# Variants of an antibody Fv against the sulfur carrier protein ThiS

The target was the sulfur carrier protein ThiS from Fusobacterium: MKIILNGVEEEIEKEIILKEFIEKTSIEKNITLSGAVVLINDNLIKKDNWQDVTIKENDVVEVLVFVSGG

The starting Fv, numbered sequentially along each chain, was: VH: QVQLQQSGPRLVRPSQTLSLTCAISGDSVTKPGARWSWIRQSPSRGLEWLGRTSLNKEPANYYAVSVKSRITVNPDTSRNQFTLQLNSVTPEDTALYYCARGGRGKEGRHAFDYWGQGTLVTVSS VL: QSALTQPASVSGSPGQSITISCTGTSSNIGYSNGISWYQQHPDKAPKVLLYDVSKRPSGVSSRFSGSKSGNTASLTISGLQAEDQADYHCSSYTIDLTYVFGGGTKLTVL

All structures and outcomes here came from computation, and none was measured by experiment.

## 1. Heavy Gly105→Ser

Consider heavy Gly105→Ser. Relative to the starting design, the first incumbent, predicted affinity was neither raised nor lowered. This CDR-H3 glycine had only grazed target Gly7, whereas serine rested against that residue and hydrogen-bonded to its backbone. A new hydrogen bond often just replaces one with water, which may be why it brought no benefit. The change was not kept.

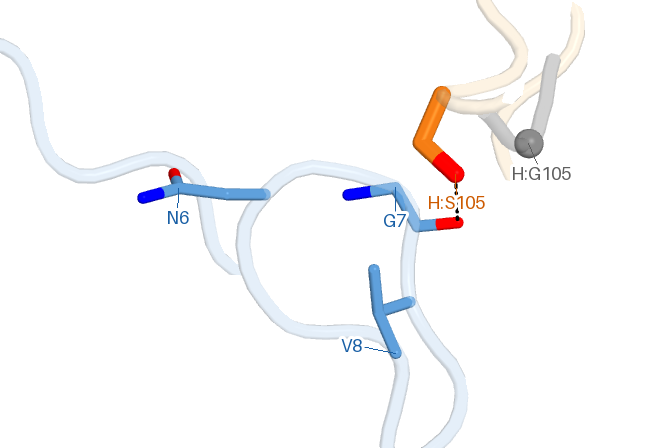
Heavy Gly105→Ser near target Asn6, Gly7 and Val8, with the old side chain in gray, the new one in orange and target residues in blue. Each close-up shows one of several predicted models, with close polar atoms joined by dashes; the text counts only contacts that most of the models share.

## 2. Heavy Pro32→Gln/Gly105→Tyr

If heavy Pro32→Gln/Gly105→Tyr were made, the prediction was that binding would be essentially untouched. In CDR-H1, glutamine turned proline's glancing contact with target Ile4 and Val60 into closer packing and hydrogen-bonded to the backbone of target Asn58. Tyrosine at heavy 105, despite its size, skimmed target Gly7 just as glycine had. The extra contacts gave the pair no advantage, and neither change was retained.

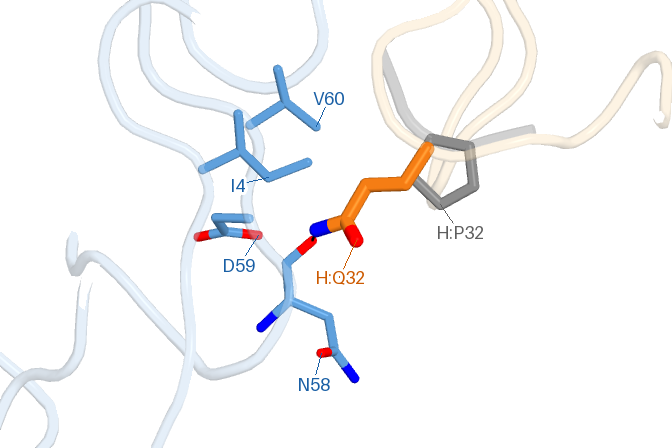
Heavy Pro32→Gln with target Ile4, Asn58, Asp59 and Val60.

## 3. Light Tyr93→Phe

In silico, the light Tyr93→Phe variant's affinity improved over the incumbent's. Both rings lay against target Leu64 from CDR-L3, so the contacts alone did not explain the gain. The only chemical difference was the loss of a hydroxyl, and a plausible inference is that this polar group was costly to bury beside a leucine. This variant became the incumbent.

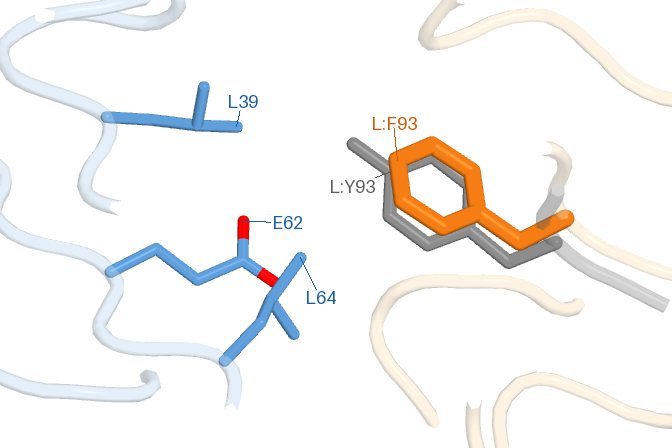
Light Tyr93→Phe with target Leu39, Glu62 and Leu64.

## 4. Light Tyr31→Arg/Gly34→Tyr

Carrying light Tyr31→Arg/Gly34→Tyr, the binder formed a stronger predicted interaction than the incumbent. At position 31 of CDR-L1, arginine gave up tyrosine's contact with target Phe66 but preserved the main-chain hydrogen bond with target Val67, adding packing and further backbone bonding there. At 34, where glycine had made no lasting contact, tyrosine covered target Leu64 and Phe66 and hydrogen-bonded to the backbone of target Val65. Elsewhere, heavy Asn56 gained contact with target Val60, and heavy Lys57 with target Asn41 and Asp59.

Fuller coverage of this hydrophobic stretch and its backbone probably helped, though neither change could be credited alone. Both were carried forward.

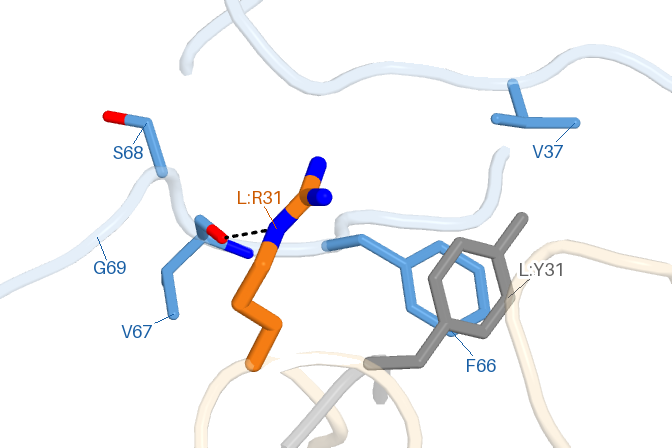
Light Tyr31→Arg with target Val37, Phe66, Val67, Ser68 and Gly69.

## 5. Light Gly30→Leu

With light Gly30→Leu in place, predicted binding stayed level. Glycine and leucine alike made only marginal contact with target Val67 from CDR-L1. A hydrophobic side chain generally pays off when it has a surface to bury against, and this one apparently found none. Glycine stayed.

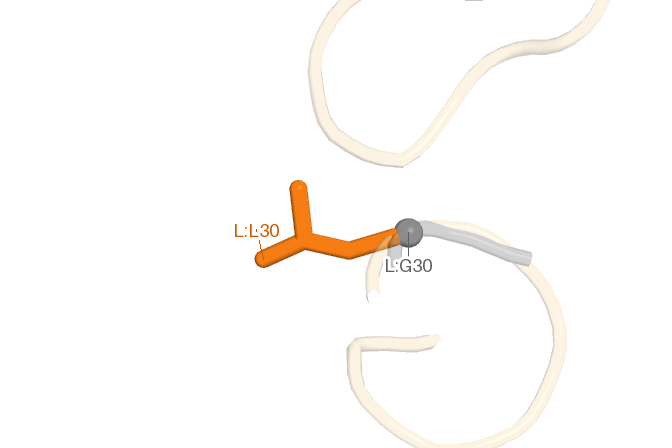
Light Gly30→Leu, with no target residue near enough to be drawn.

## 6. Heavy Ala60→Ser/Arg109→His

Consider heavy Ala60→Ser/Arg109→His. Computed affinity was about the same as the incumbent's. Serine in CDR-H2 kept alanine's contact with target Asp42 and added a hydrogen bond to its backbone. In CDR-H3, arginine had touched target Asn6 and Glu62 and formed a salt bridge with the latter, while histidine held on to neither. Heavy Asn56 gained a hydrogen bond to target Asn41 as heavy Lys57 lost contact with it. Gains and losses may have cancelled, or each may have mattered little. The incumbent stood.

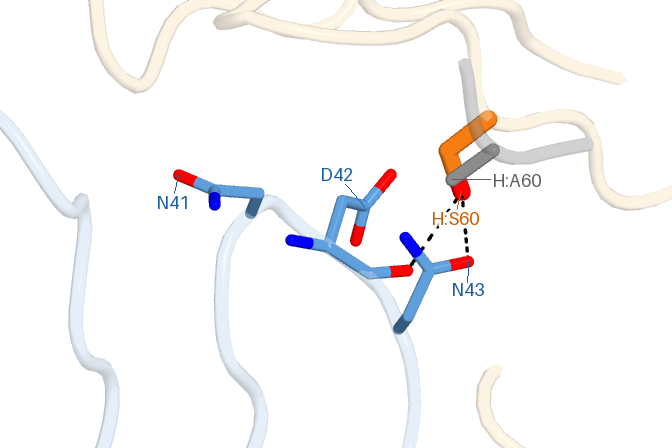
Heavy Ala60→Ser with target Asn41, Asp42 and Asn43.

## 7. Light Arg31→Phe/Tyr34→Gly

If light Arg31→Phe/Tyr34→Gly were made, binding would be expected to remain much the same. Phenylalanine exchanged arginine's bonds to target Val67 for nonpolar contact with target Val37 and Phe66, and glycine lost everything light Tyr34 had supplied. Heavy Arg109 and His110 also lost packing against target Glu62 and Leu64, respectively, and light Asn33 its hydrogen bond to target Val65. Light Tyr34 was therefore dispensable in this setting, perhaps because phenylalanine covered the hydrophobic patch another way. The pair was not adopted.

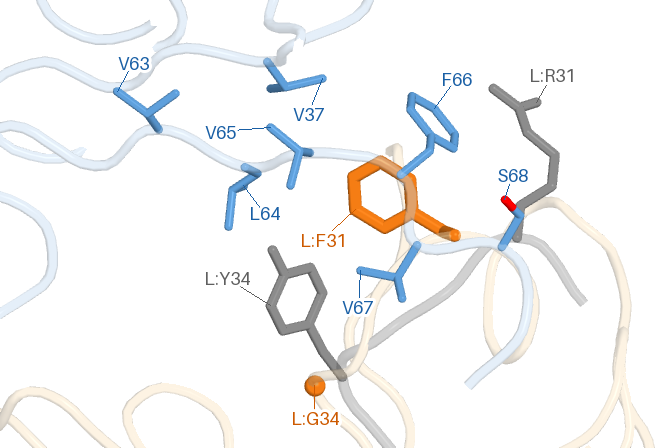
Light Arg31→Phe/Tyr34→Gly with target Val37 and the stretch from Val63 to Ser68.

## 8. Light Phe93→Met

In silico, the light Phe93→Met variant's affinity was on par with the incumbent's. Methionine met target Leu64 just as phenylalanine had. Together with variant 3, this suggested that nonpolar bulk mattered more here than an aromatic ring. Phenylalanine was retained.

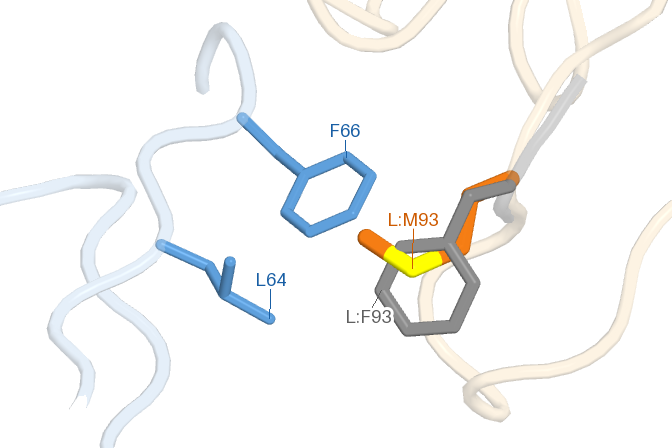
Light Phe93→Met with target Leu64 and Phe66.

## 9. Heavy Ser54→Arg

Carrying heavy Ser54→Arg, the binder was predicted to hold the target more weakly than the incumbent did. The CDR-H2 serine had nestled against target Asp42 and hydrogen-bonded to it, but arginine hardly reached it despite the complementary charge. Heavy Leu55 picked up contacts with target Asn41 and Asp42, while heavy Asn56 left target Val60 and heavy Lys57 lost target Asn41 and Glu57. Arginine was probably too large for the site, and heavy Arg35 and Arg52 already paired with that aspartate. Serine stayed.

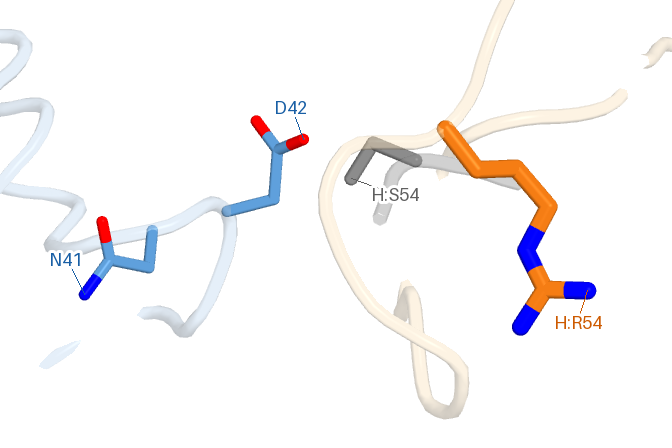
Heavy Ser54→Arg with target Asn41 and Asp42.

## 10. Heavy Ala60→Asn/light Phe93→Tyr

With heavy Ala60→Asn/light Phe93→Tyr in place, modelled binding fell. Asparagine remained against target Asp42 and added a hydrogen bond to target Asn43, and tyrosine still touched target Leu64, so the contacts revealed no cause. The light change reversed the favorable one of variant 3, making the restored hydroxyl a likely contributor, but asparagine's own effect was unresolved. Both changes were dropped.

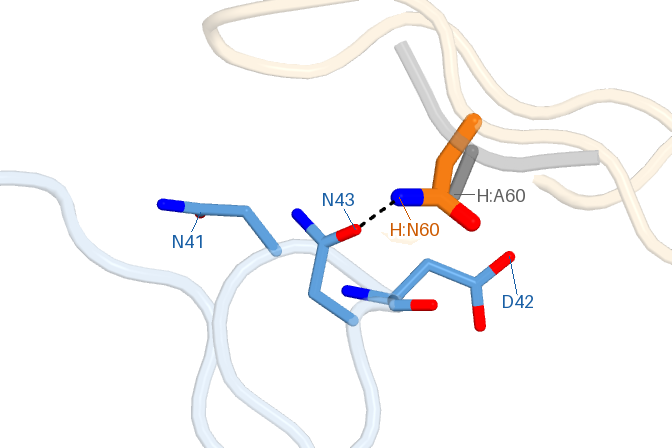
Heavy Ala60→Asn with target Asn41, Asp42 and Asn43.

## 11. Heavy Arg104→Thr

Consider heavy Arg104→Thr. Relative to the incumbent, predicted affinity was raised. This CDR-H3 arginine had no persistent partner on the target, and threonine merely brushed target Gly7, so direct contacts did not account for the result. A short, branched residue may have steadied the loop, or removing an unpaired charge near heavy Lys106 and Arg109 may have helped. The threonine variant became the incumbent.

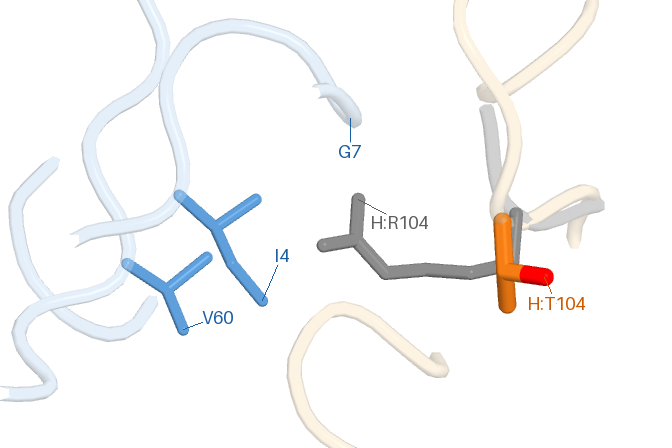
Heavy Arg104→Thr with target Ile4, Gly7 and Val60.

## 12. Light Arg31→Ile

If light Arg31→Ile were made, the calculations indicated, binding would probably be unaffected. Isoleucine preserved the main-chain hydrogen bond with target Val67 and traded arginine's other contacts there for packing against target Phe66. Light Phe93 also reached target Phe66, and heavy Glu58 met target Asn41. A positive charge at light 31 thus seemed unnecessary, although arginine remained in the incumbent.

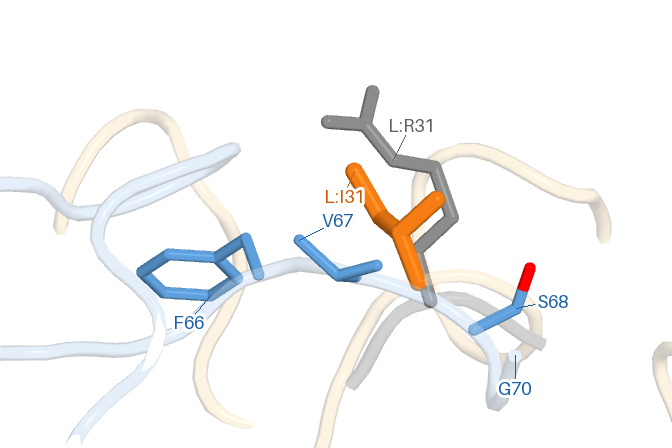
Light Arg31→Ile with target Phe66, Val67, Ser68 and Gly70.

## 13. Heavy Ala60→Ser/light Phe93→Leu

In silico, the affinity of heavy Ala60→Ser/light Phe93→Leu was comparable to the incumbent's. Serine again added a hydrogen bond to the backbone of target Asp42, and leucine touched target Phe66 as well as Leu64. Light Leu97 moved from target Leu39 to Val37 and Phe66, while heavy Tyr62 bonded to the backbone of target Leu44. The hydrophobic patch appeared to accept more than one packing arrangement. Neither change was carried forward.

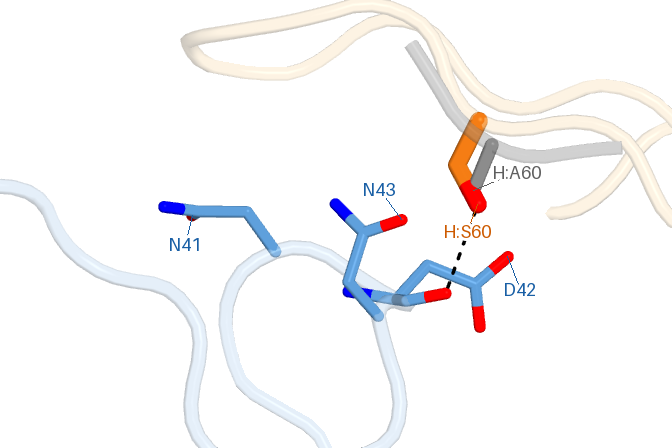
Heavy Ala60→Ser beside target Asn41, Asp42 and Asn43.

## 14. Heavy Pro59→Leu

Carrying heavy Pro59→Leu, the binder formed a weaker computed interaction than the incumbent. The CDR-H2 proline had made no stable target contact, and leucine only grazed target Asp42 and Asn43. The larger differences lay nearby: heavy Arg35 lost its salt bridge to target Glu62, and heavy Ser54 and Asn56 lost packing against target Asp42 and Asn41, respectively, as heavy Leu55 moved onto those residues. Proline's rigidity had probably supported the loop's shape, and the incumbent kept it.

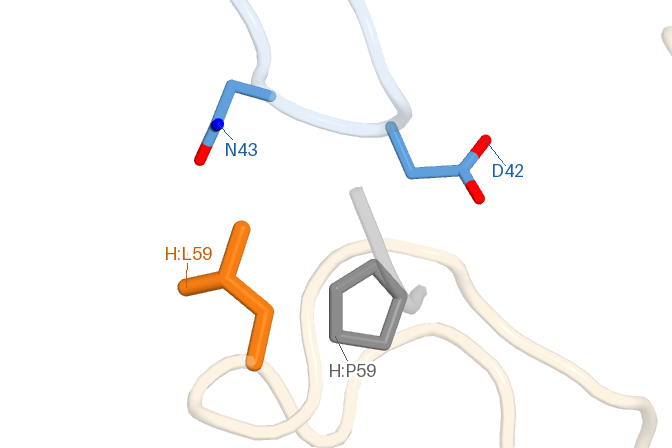
Heavy Pro59→Leu with target Asp42 and Asn43, the old binder superimposed on the new pose.

## 15. Heavy Pro32→Asn/light Leu97→Lys

With heavy Pro32→Asn/light Leu97→Lys in place, predicted binding fell sharply. Asparagine kept proline's contact with target Ile4 and added target Val60. In CDR-L3, lysine kept leucine's contact with target Leu39 and added target Leu44. Both changes thus set polar or charged groups against hydrocarbon, where shedding water earns little in return. Burying the lysine was a likely penalty, but neither change was tested alone. The pair was rejected.

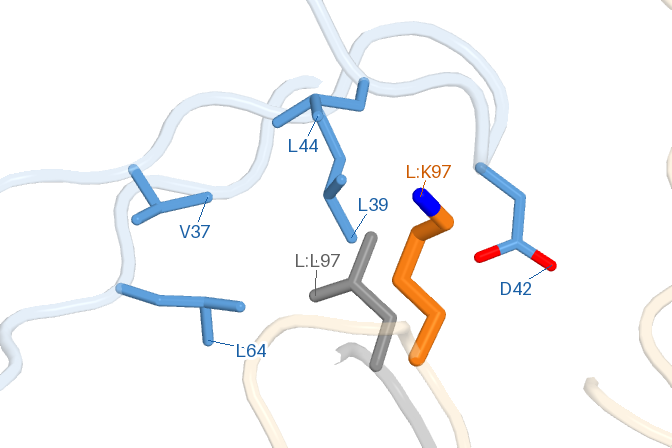
Light Leu97→Lys with target Val37, Leu39, Asp42, Leu44 and Leu64.

## 16. Light Asn33→Asp

Consider light Asn33→Asp. Modelled affinity was neither higher nor lower than the incumbent's. The CDR-L1 asparagine had hydrogen-bonded to the backbone of target Val65, whereas aspartate, which lacks the amide donor, made no sustained contact. Heavy Glu58 meanwhile came against target Asn41. The lost bond seemed expendable, possibly because light Tyr34 engaged the same backbone. Asparagine stayed.

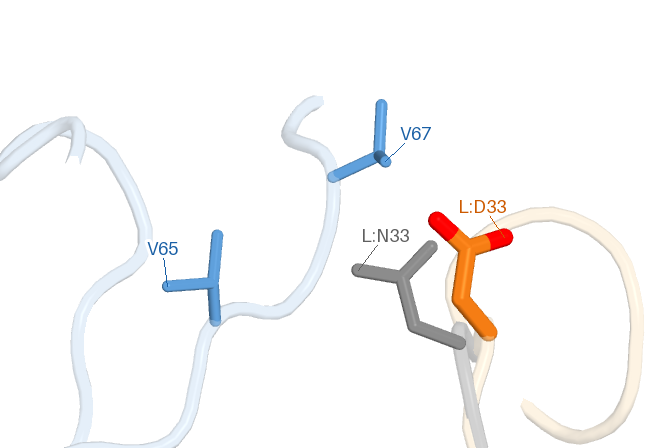
Light Asn33→Asp with target Val65 and Val67.

## 17. Heavy Asn56→Gly/light Phe93→Leu

If heavy Asn56→Gly/light Phe93→Leu were made, binding would be expected to suffer. The CDR-H2 asparagine had rested against target Asn41 and Val60, but glycine had only faint contact with target Asn41 and Asp42. Heavy Leu55 moved onto that pair, and heavy Lys57 lost its hydrogen bond to target Glu57 and its packing against target Asn58 and Asp59. Leucine at light 93 still met target Leu64 and had been tolerated in variant 13, so glycine was the likelier cause. The incumbent was unchanged.

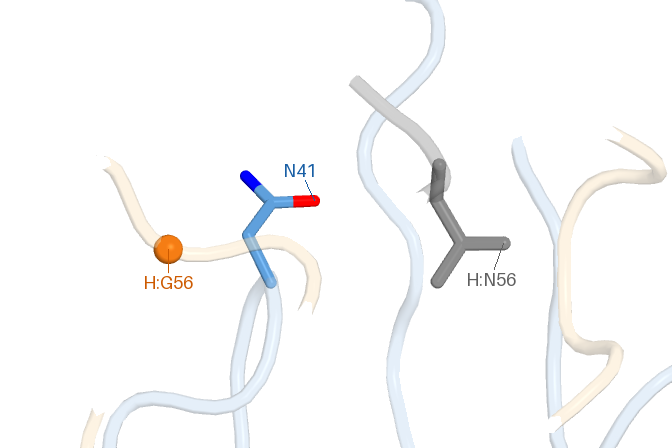
Heavy Asn56→Gly with target Asn41, the old binder superimposed on the new pose.

## 18. Heavy Asn56→Gly/light Tyr34→Ala

In silico, the affinity of heavy Asn56→Gly/light Tyr34→Ala declined relative to the incumbent's. Glycine surrendered the contacts with target Asn41 and Val60, and alanine those with target Leu64, Val65 and Phe66. Light Asn33 and Leu97 also parted from target Val65 and Leu39, respectively, though light Arg31 reached target Gly69. Trimming both chains presumably left too much surface uncovered, but the cost could not be divided between the changes. Neither was kept.

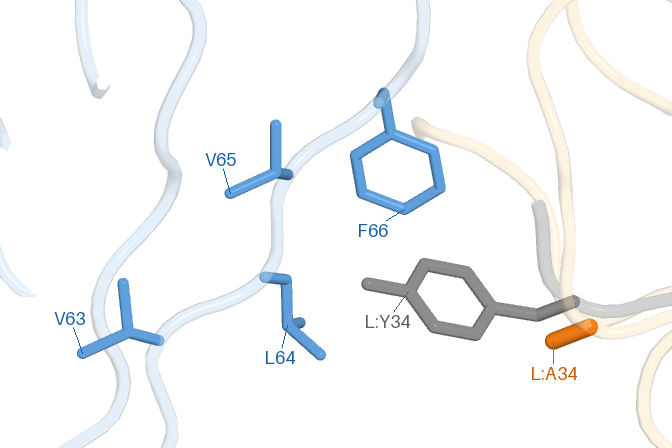
Light Tyr34→Ala with target Val63, Leu64, Val65 and Phe66.

## The final design and what the predictions favored

Variant 11 was the best overall. It carried heavy Arg104→Thr and light Tyr31→Arg/Gly34→Tyr/Tyr93→Phe, had a confidently modelled interface, and was predicted to bind far better than the start.

Its sequence was: VH: QVQLQQSGPRLVRPSQTLSLTCAISGDSVTKPGARWSWIRQSPSRGLEWLGRTSLNKEPANYYAVSVKSRITVNPDTSRNQFTLQLNSVTPEDTALYYCARGGTGKEGRHAFDYWGQGTLVTVSS VL: QSALTQPASVSGSPGQSITISCTGTSSNIGRSNYISWYQQHPDKAPKVLLYDVSKRPSGVSSRFSGSKSGNTASLTISGLQAEDQADYHCSSFTIDLTYVFGGGTKLTVL

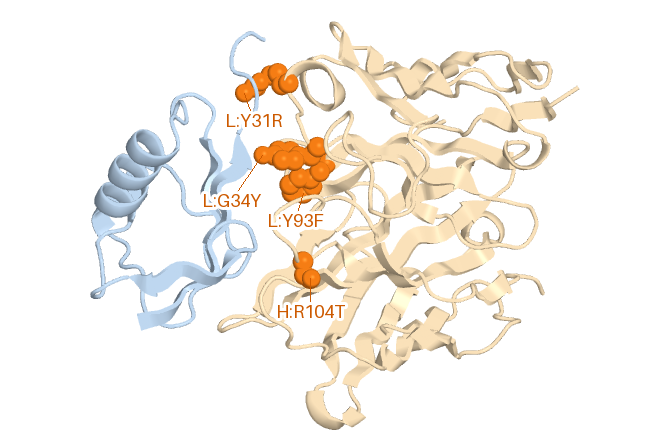
The whole final complex, with the target in pale blue, the binder in pale orange and side chains that differ from the start as orange spheres.

On the heavy chain, the predictions favored preserving a polar network around the target's acidic residues. Heavy Arg35 and Arg52 paired with target Asp42, heavy Arg35 and Arg109 with target Glu62, and heavy Lys57 with target Asp59. Of these, only heavy Arg109 was varied, and its loss was tolerated alongside serine at heavy 60. CDR-H2 did best keeping a small Ser54, a rigid Pro59 and probably Asn56, with alanine or serine at 60. In CDR-H3, threonine was preferred to an unpaired arginine at 104.

On the light chain, they favored nonpolar cover for target Leu39, Leu64 and Phe66. That meant phenylalanine, methionine or probably leucine at light 93, and retaining leucine at light 97. Light 31 and 34 were best read together, with arginine or isoleucine accompanying tyrosine, or phenylalanine accompanying glycine.

Enlarging light 30 or heavy 105 offered no evident gain. The predictions argued against bulk at heavy 54, a more flexible CDR-H2, a tyrosine hydroxyl at light 93 and, by inference, polar or charged side chains pressed against the target's hydrophobic strands.